Student: What are the two sequences?

Tutor: The target is a PqqD family protein from Streptomyces, or possibly one domain of it: MAILPNPDVTAVVLEDGCLELHSQQSEKPIRCAPVNTAMWIAMRQNGGHLDAVADLLADLWDVDPGRVRSDLDLWVNELGNAGLVHDAP

The starting design is a helical minibinder of 81 residues: SLYEELLEAIENGPKEEVIEAAKAIFFIINRFLFGEKNESEEEIRERAERAAESIVEAIEEGSEEALKFLKVLFRLTRDFL

Structure prediction before any mutation:
Amino acid sequence: MAILPNPDVTAVVLEDGCLELHSQQSEKPIRCAPVNTAMWIAMRQNGGHLDAVADLLADLWDVDPGRVRSDLDLWVNELGNAGLVHDAP
Amino acid sequence: SLYEELLEAIENGPKEEVIEAAKAIFFIINRFLFGEKNESEEEIRERAERAAESIVEAIEEGSEEALKFLKVLFRLTRDFL
Repeated sequence: MAILPNPDVTAVVLEDGCLELHSQQSEKPIRCAPVNTAMWIAMRQNGGHLDAVADLLADLWDVDPGRVRSDLDLWVNELGNAGLVHDAP
Repeated sequence: SLYEELLEAIENGPKEEVIEAAKAIFFIINRFLFGEKNESEEEIRERAERAAESIVEAIEEGSEEALKFLKVLFRLTRDFL
């Protein structure tokens, strides 16, 4: 199971490193912290497989992968509630 | 290796070289990884330049978090460089 962007979602990295996500389902852009920029890139590169993303980022950040996975899960849940991502079959 | 040489430049190189590396990284992210908007390449480059200048300014001011962030982005984009 993978978490993927919904088809109309666009992303950009802003001047301060923050991630900005936009879709027609959300009338306002969603601004996320710089850490979420790294998460989004890693998700796009790993097919949305959150275990792989958490392991990669934990290695790069030199932190506990369980901590990264917990943060990733919370953020992905918020994105799902905002209509920005979905579970892929 | 080229990756290790570029990482060393980010950590220890002159400001102008770090800015150019950061510009390339932000351009790659917005143009090739995220590239779902109908923006011109010039608009993407200008945004990348502003992002690169901002993050390098933070690094020059001593932000360890900004440096780590740039290194993570470099690692994630290295296959495009």

Student: Where does the binder sit?

Tutor: It covers two neighboring parts of the target. One is a stretch of strand and loop from Ala11 to Leu19, including Val12, Val13 and the acidic Glu15. The other is a largely hydrophobic helical surface, including Pro34, Ala38, Ile41, Leu60 and Trp61. Every structure and binding change here is computed, with nothing measured in the lab. Each trial makes one substitution in the best binder so far, which is called the reference.

Student: What happens with Phe26Leu, in the binder's second helix?

Tutor: The predicted effect is negative. Phe26 rests against the target's Val13, and the smaller leucine may cover it less well. The variant has no reliable pose, however, so its contacts are unknown.

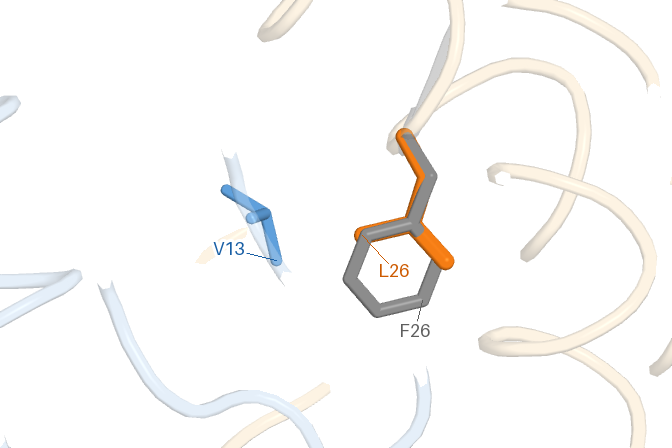
Phe26Leu beside the target's Val13, with the old side chain in gray, the new one in orange and target residues in blue. The close-ups each come from a single predicted structure, whose polar contacts are dashed; some don't hold up in repeat predictions, and the text doesn't count them.

Student: And Asn30Phe, one turn along?

Tutor: It is strongly disfavored by the calculation. Asn30 hydrogen bonds to the backbone of the target's Val13. A phenyl ring cannot make that bond and needs more room, either of which could explain why no convincing pose emerges.

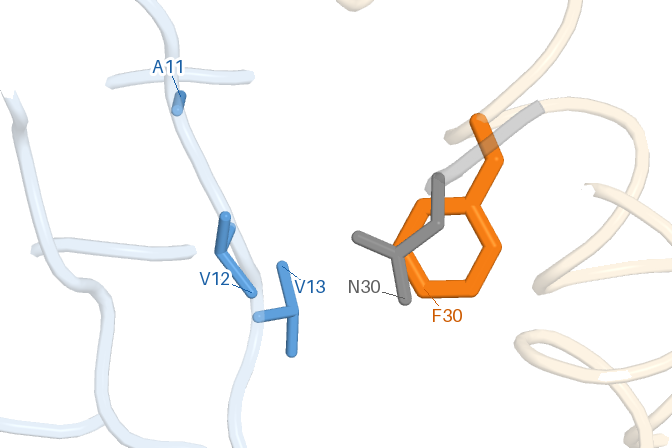
Asn30Phe with the target's Ala11, Val12 and Val13.

Student: What about Phe69Ser, in the fourth helix?

Tutor: Predicted affinity is lower. Phe69 lies against the target's Gly17, Pro34 and Thr37. The new pose is uncertain, but a small polar serine probably offers this patch too little nonpolar surface.

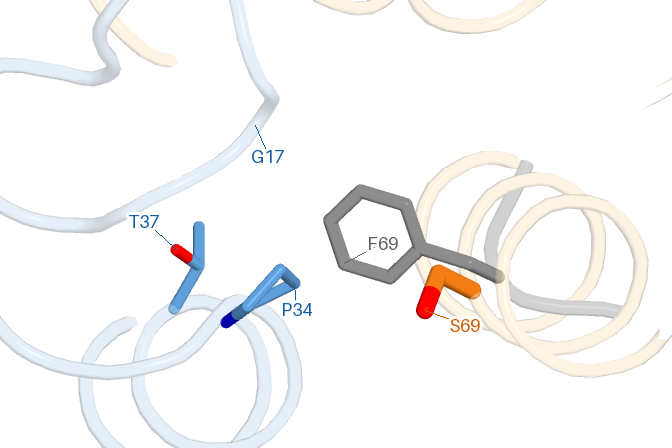
Phe69Ser with the target's Gly17, Pro34 and Thr37.

Student: How does Val72Leu fare?

Tutor: It is predicted to impair binding. Val72 touches the target's Leu60, and the longer leucine might crowd that spot, though the variant cannot be placed well enough to tell. The starting design remains the reference.

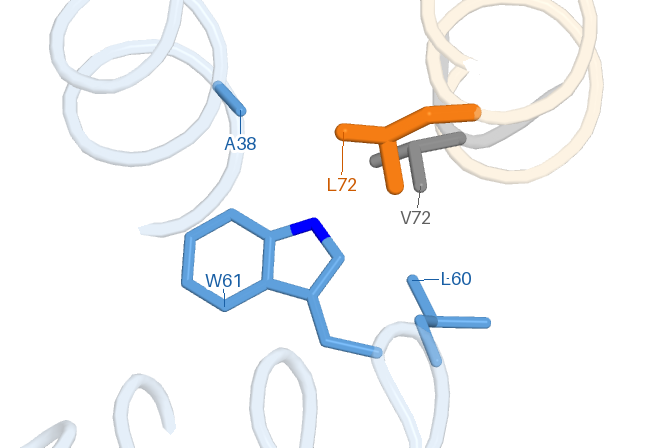
Val72Leu with the target's Ala38, Leu60 and Trp61.

Student: What does Ala51Thr do in the third helix?

Tutor: Predicted affinity is much higher, and this becomes the reference. Threonine keeps alanine's contact with the target's Glu15 and adds a hydrogen bond to the backbone of its Leu14. The binder's Leu73 also settles against the target's Ala38. A compact side chain with a hydroxyl seems to suit this strand's exposed backbone.

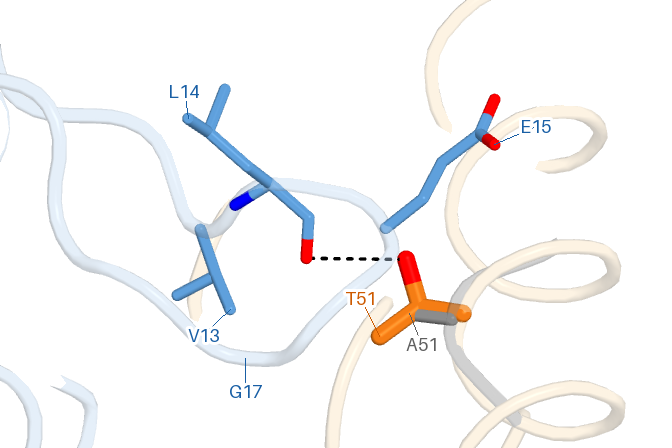
Ala51Thr with the target's Val13, Leu14, Glu15 and Gly17.

Student: What about Val72Thr?

Tutor: The calculation favors it, so it is carried forward. Where valine touched the target's Leu60, threonine lies against its Trp61 and hydrogen bonds to it. Keeping valine's shape while adding a polar partner plausibly helps. Elsewhere, the binder's Leu33 gains contact with the target's Ile41, while Ile29 leaves the target's Val13 and Leu73 eases off its Ala38. Thr51's hydrogen bond also disappears, so that bond is not a fixed feature.

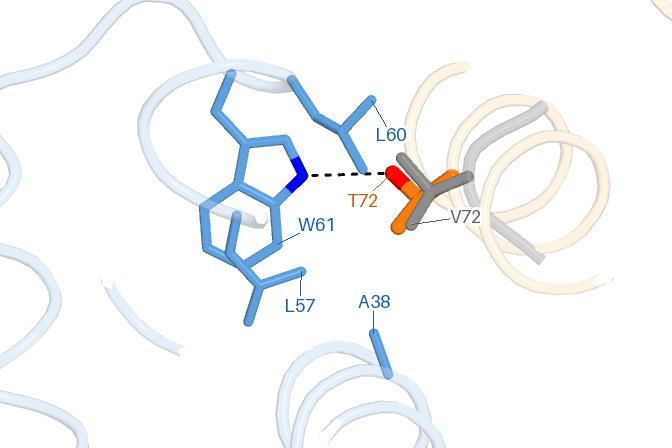
Val72Thr with the target's Ala38, Leu57, Leu60 and Trp61.

Student: How does Arg50Gln compare with this new reference?

Tutor: The predicted effect is negative. Glutamine still touches the target's Glu15 but cannot form arginine's salt bridge with it. The binder regains the Thr51 hydrogen bond and the Leu73 contact and still falls behind, which suggests the charge pair matters.

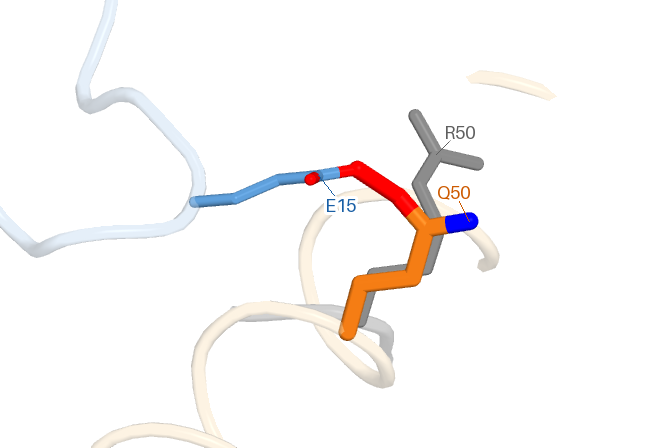
Arg50Gln beside the target's Glu15.

Student: And Leu33Ala, in the second helix?

Tutor: It is predicted to impair binding severely. The backbone hydrogen bond to the target's Arg44 survives, but leucine's packing against Ile41 and Arg44 on the target is gone. A methyl group is apparently too short to cover that surface.

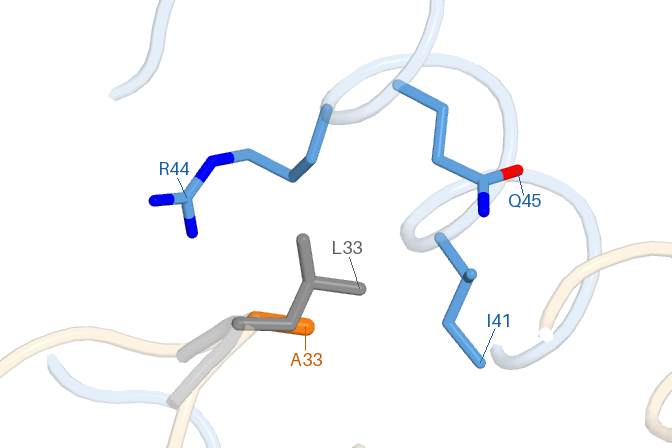
Leu33Ala with the target's Ile41, Arg44 and Gln45.

Student: What happens next door, with Phe34His?

Tutor: Predicted affinity is about the same, so the reference stands. Phe34 nestles among the target's Ala11, Val12, Val13, Leu19, Trp40 and Ile41, whereas histidine makes no lasting contact. The binder's Asn30 and Leu33 lose their hydrogen bonds too, while Phe32, Thr51 and Leu73 pick up interactions. Those gains may compensate, but the contacts do not really explain so neutral a result.

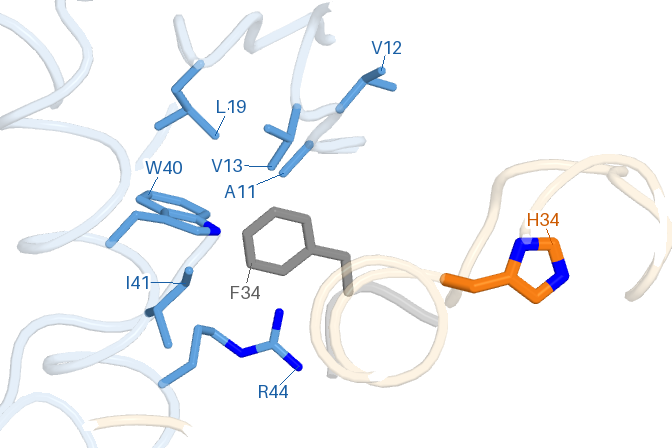
Phe34His with the target's Ala11, Val12, Val13, Leu19, Trp40, Ile41 and Arg44.

Student: What about Lys68Asp, in the fourth helix?

Tutor: The calculation strongly disfavors it. Lys68 lies against the target's Trp61, an aromatic partner well suited to a long, positively charged side chain. Aspartate is short and negative and holds no steady contact. Either the lost reach or the reversed charge could be responsible.

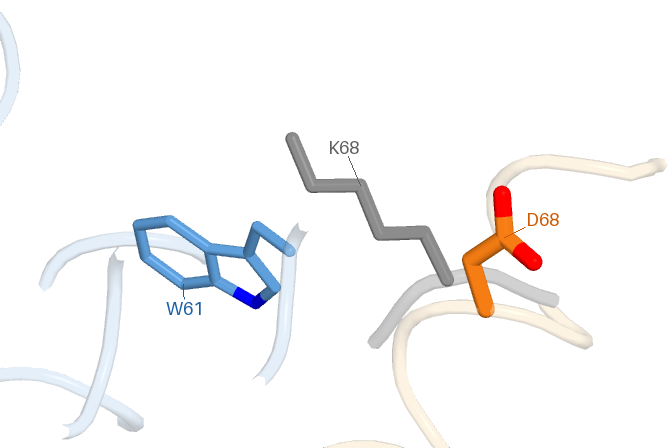
Lys68Asp beside the target's Trp61.

Student: And Phe69Val?

Tutor: The predicted effect is neutral, and it is not adopted. Valine keeps the contact with the target's Pro34 and trades its Gly17 and Thr37 for Val35, while several other binder contacts rearrange. Since serine was disfavored here, nonpolar character may matter more than the ring itself.

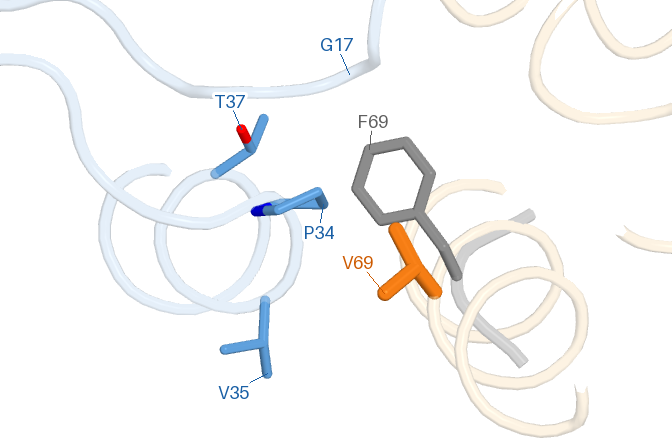
Phe69Val with the target's Gly17, Pro34, Val35 and Thr37.

Student: What does Lys37Pro do in the loop after the second helix?

Tutor: Predicted affinity drops. Lys37 touched the target's Thr10 in the starting design, but it has no stable contact in the reference, and proline makes none either. Contacts therefore give no explanation, although proline might restrict the loop's shape.

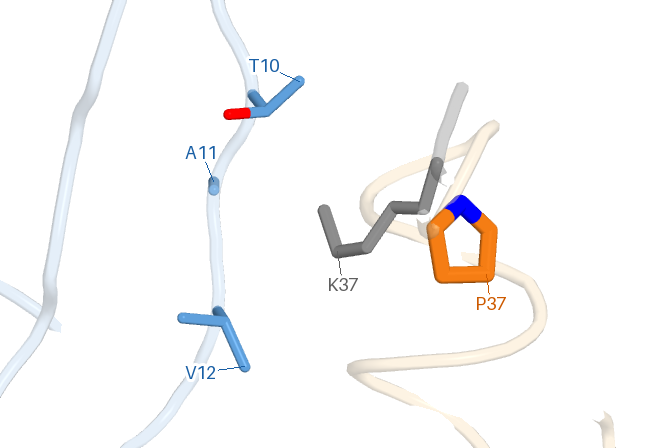
Lys37Pro near the target's Thr10, Ala11 and Val12.

Student: How about Thr51Arg?

Tutor: The predicted effect is strongly negative. Thr51 sits against the target's Glu15, so a positive charge might look attractive, yet the variant has no trustworthy pose. A position that accommodates alanine and threonine may lack room for arginine.

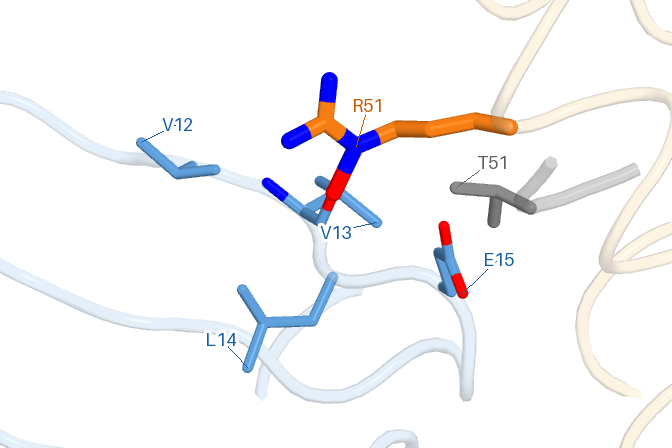
Thr51Arg with the target's Val12, Val13, Leu14 and Glu15.

Student: And Leu73Tyr, in the fourth helix?

Tutor: It is disfavored by the calculation. Leu73 only grazes the target's Ala38 and Ile41. Tyrosine presses against the target's Thr37 and Ala38 and hydrogen bonds to the backbone of its Pro34. Meanwhile, the binder's Phe69 shifts from the target's Gly17 and Thr37 toward Val35, so the new ring may make its contacts at a neighbor's expense.

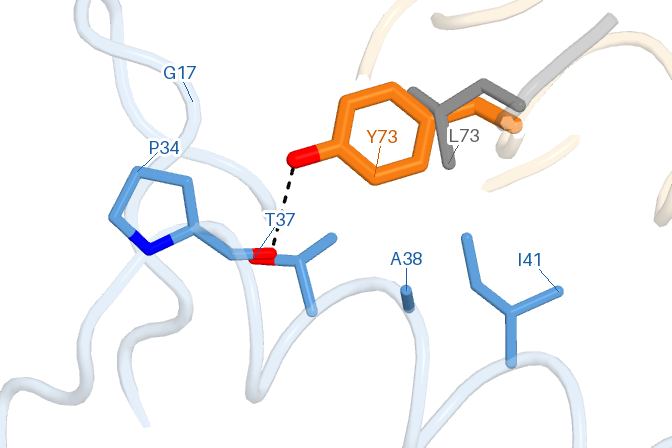
Leu73Tyr with the target's Gly17, Pro34, Thr37, Ala38 and Ile41.

Student: What happens with Arg47Asn, in the third helix?

Tutor: Predicted affinity is far lower. Arg47 packs against the target's Val12, while asparagine only brushes its Glu15. Arginine's long side chain probably provides a reach that asparagine lacks, though the lost charge could also count.

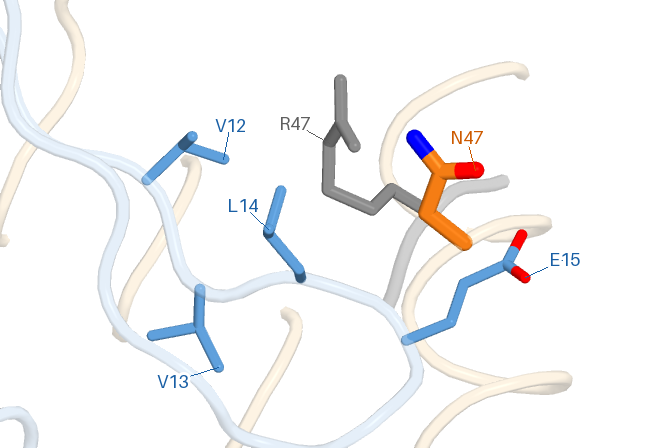
Arg47Asn with the target's Val12, Val13, Leu14 and Glu15.

Student: What about Glu36Leu, in the loop?

Tutor: It is predicted to improve binding and becomes the reference. Glu36 began with a salt bridge to the target's Arg44, but by this stage it has no steady partner. Leucine packs against the target's Val12, and the binder's Leu73 regains its contact with the target's Ala38. Replacing an unpaired charge with a hydrophobic group beside a valine is a plausible source of the gain.

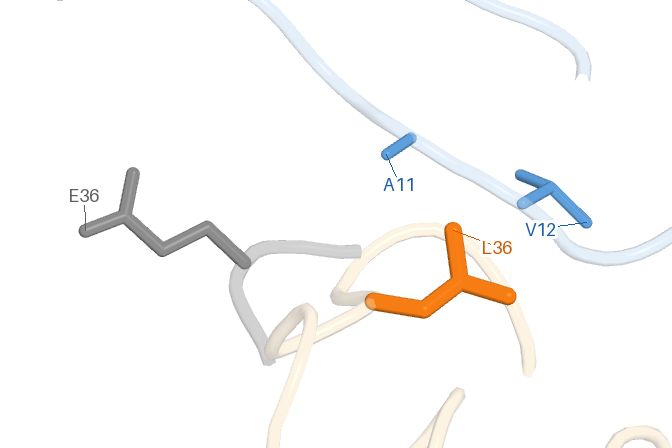
Glu36Leu near the target's Ala11 and Val12, with the old binder laid onto the new pose.

Student: How does Leu33Ile fare on that background?

Tutor: Predicted binding is essentially unchanged, so leucine stays. Isoleucine still covers the target's Ile41, although the backbone hydrogen bond to its Arg44 is lost. The binder's Ile29 and Leu76 gain contacts with the target's Val13 and Leu57, respectively. Alanine kept that bond and did badly, so hydrophobic bulk appears to matter more here.

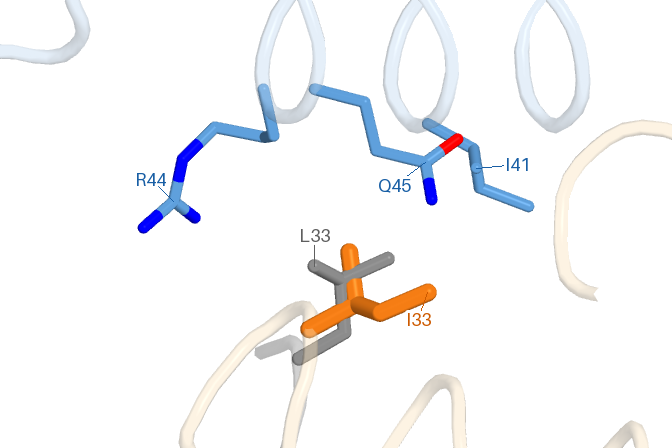
Leu33Ile with the target's Ile41, Arg44 and Gln45.

Student: And Phe34Leu?

Tutor: The calculation disfavors it heavily. Leucine retains the target's Ala11 and Val12 but no longer reaches its Val13, Leu19, Trp40 or Ile41, and the binder's Asn30 stops packing on the target's Val12. Lost packing cannot be the whole explanation, since histidine lost more and was tolerated in an earlier reference. A flat ring may be what matters.

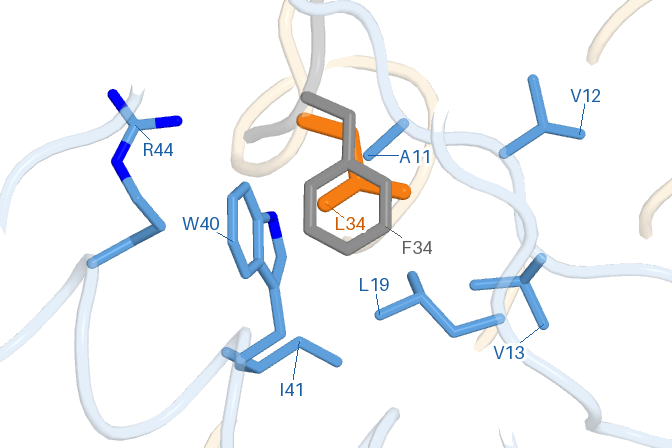
Phe34Leu with the target's Ala11, Val12, Val13, Leu19, Trp40, Ile41 and Arg44.

Student: What does Arg47Ile do?

Tutor: It is predicted to impair binding greatly. Isoleucine gives up arginine's contact with the target's Val12 and only skims its Val13. Both polar and hydrophobic shorter replacements do poorly, which points to arginine's length, its charge or both.

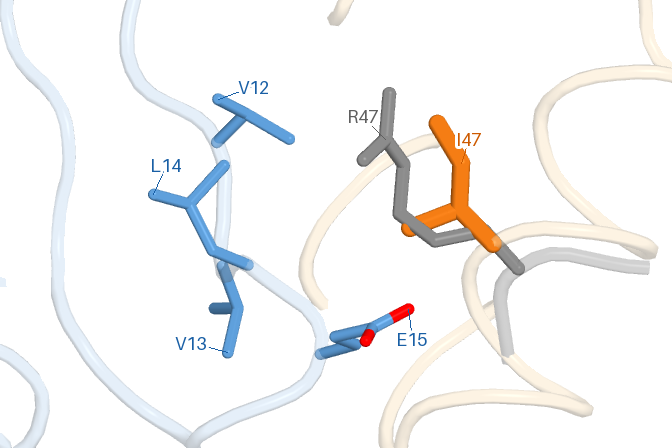
Arg47Ile with the target's Val12, Val13, Leu14 and Glu15.

Student: Which design comes out best overall?

Tutor: The one carrying Ala51Thr, Val72Thr and Glu36Leu. Its predicted affinity is much higher than the starting design's, and its interface is modelled with confidence. Its sequence is: SLYEELLEAIENGPKEEVIEAAKAIFFIINRFLFGLKNESEEEIRERAERTAESIVEAIEEGSEEALKFLKTLFRLTRDFL

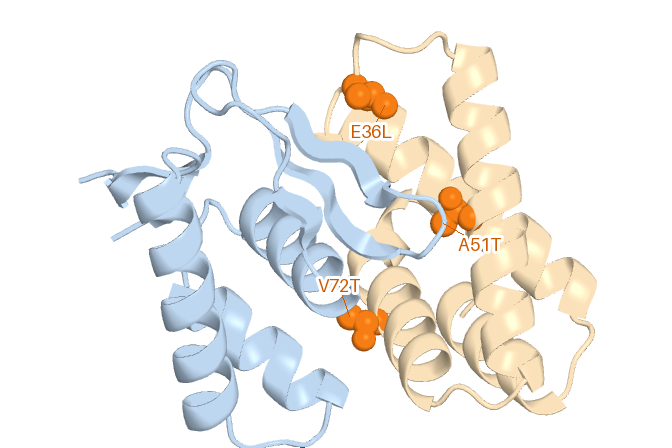
The final complex, with the target in pale blue, the binder in pale orange and the side chains that differ from the start as orange spheres.

Student: So what does this target want from a binder?

Tutor: Along the target's strand and loop, the predictions favor hydrophobic cover of Val12 and Val13, supplied by the binder's Phe26, Phe34 and Leu36 and helped by its long Arg47. They also favor well-placed polar groups on the binder: Asn30 for the backbone of the target's Val13, and a positive Arg50 and a compact Thr51 beside its Glu15.

On the target's helices, they favor a leucine-sized hydrophobic group at binder position 33 against Ile41, and a nonpolar one at 69 against Pro34. The target's Trp61 is best served by the binder's long Lys68 and small, hydrogen-bonding Thr72. The binder's Arg75 and Leu76 also touch this surface but are untested.

The predictions argue against extra bulk at binder positions 30, 51, 72 and 73, shorter side chains at 47, alanine at 33, serine at 69, leucine at 26 or 34, and proline at 37. They also favor keeping the positively charged residues at 50 and 68.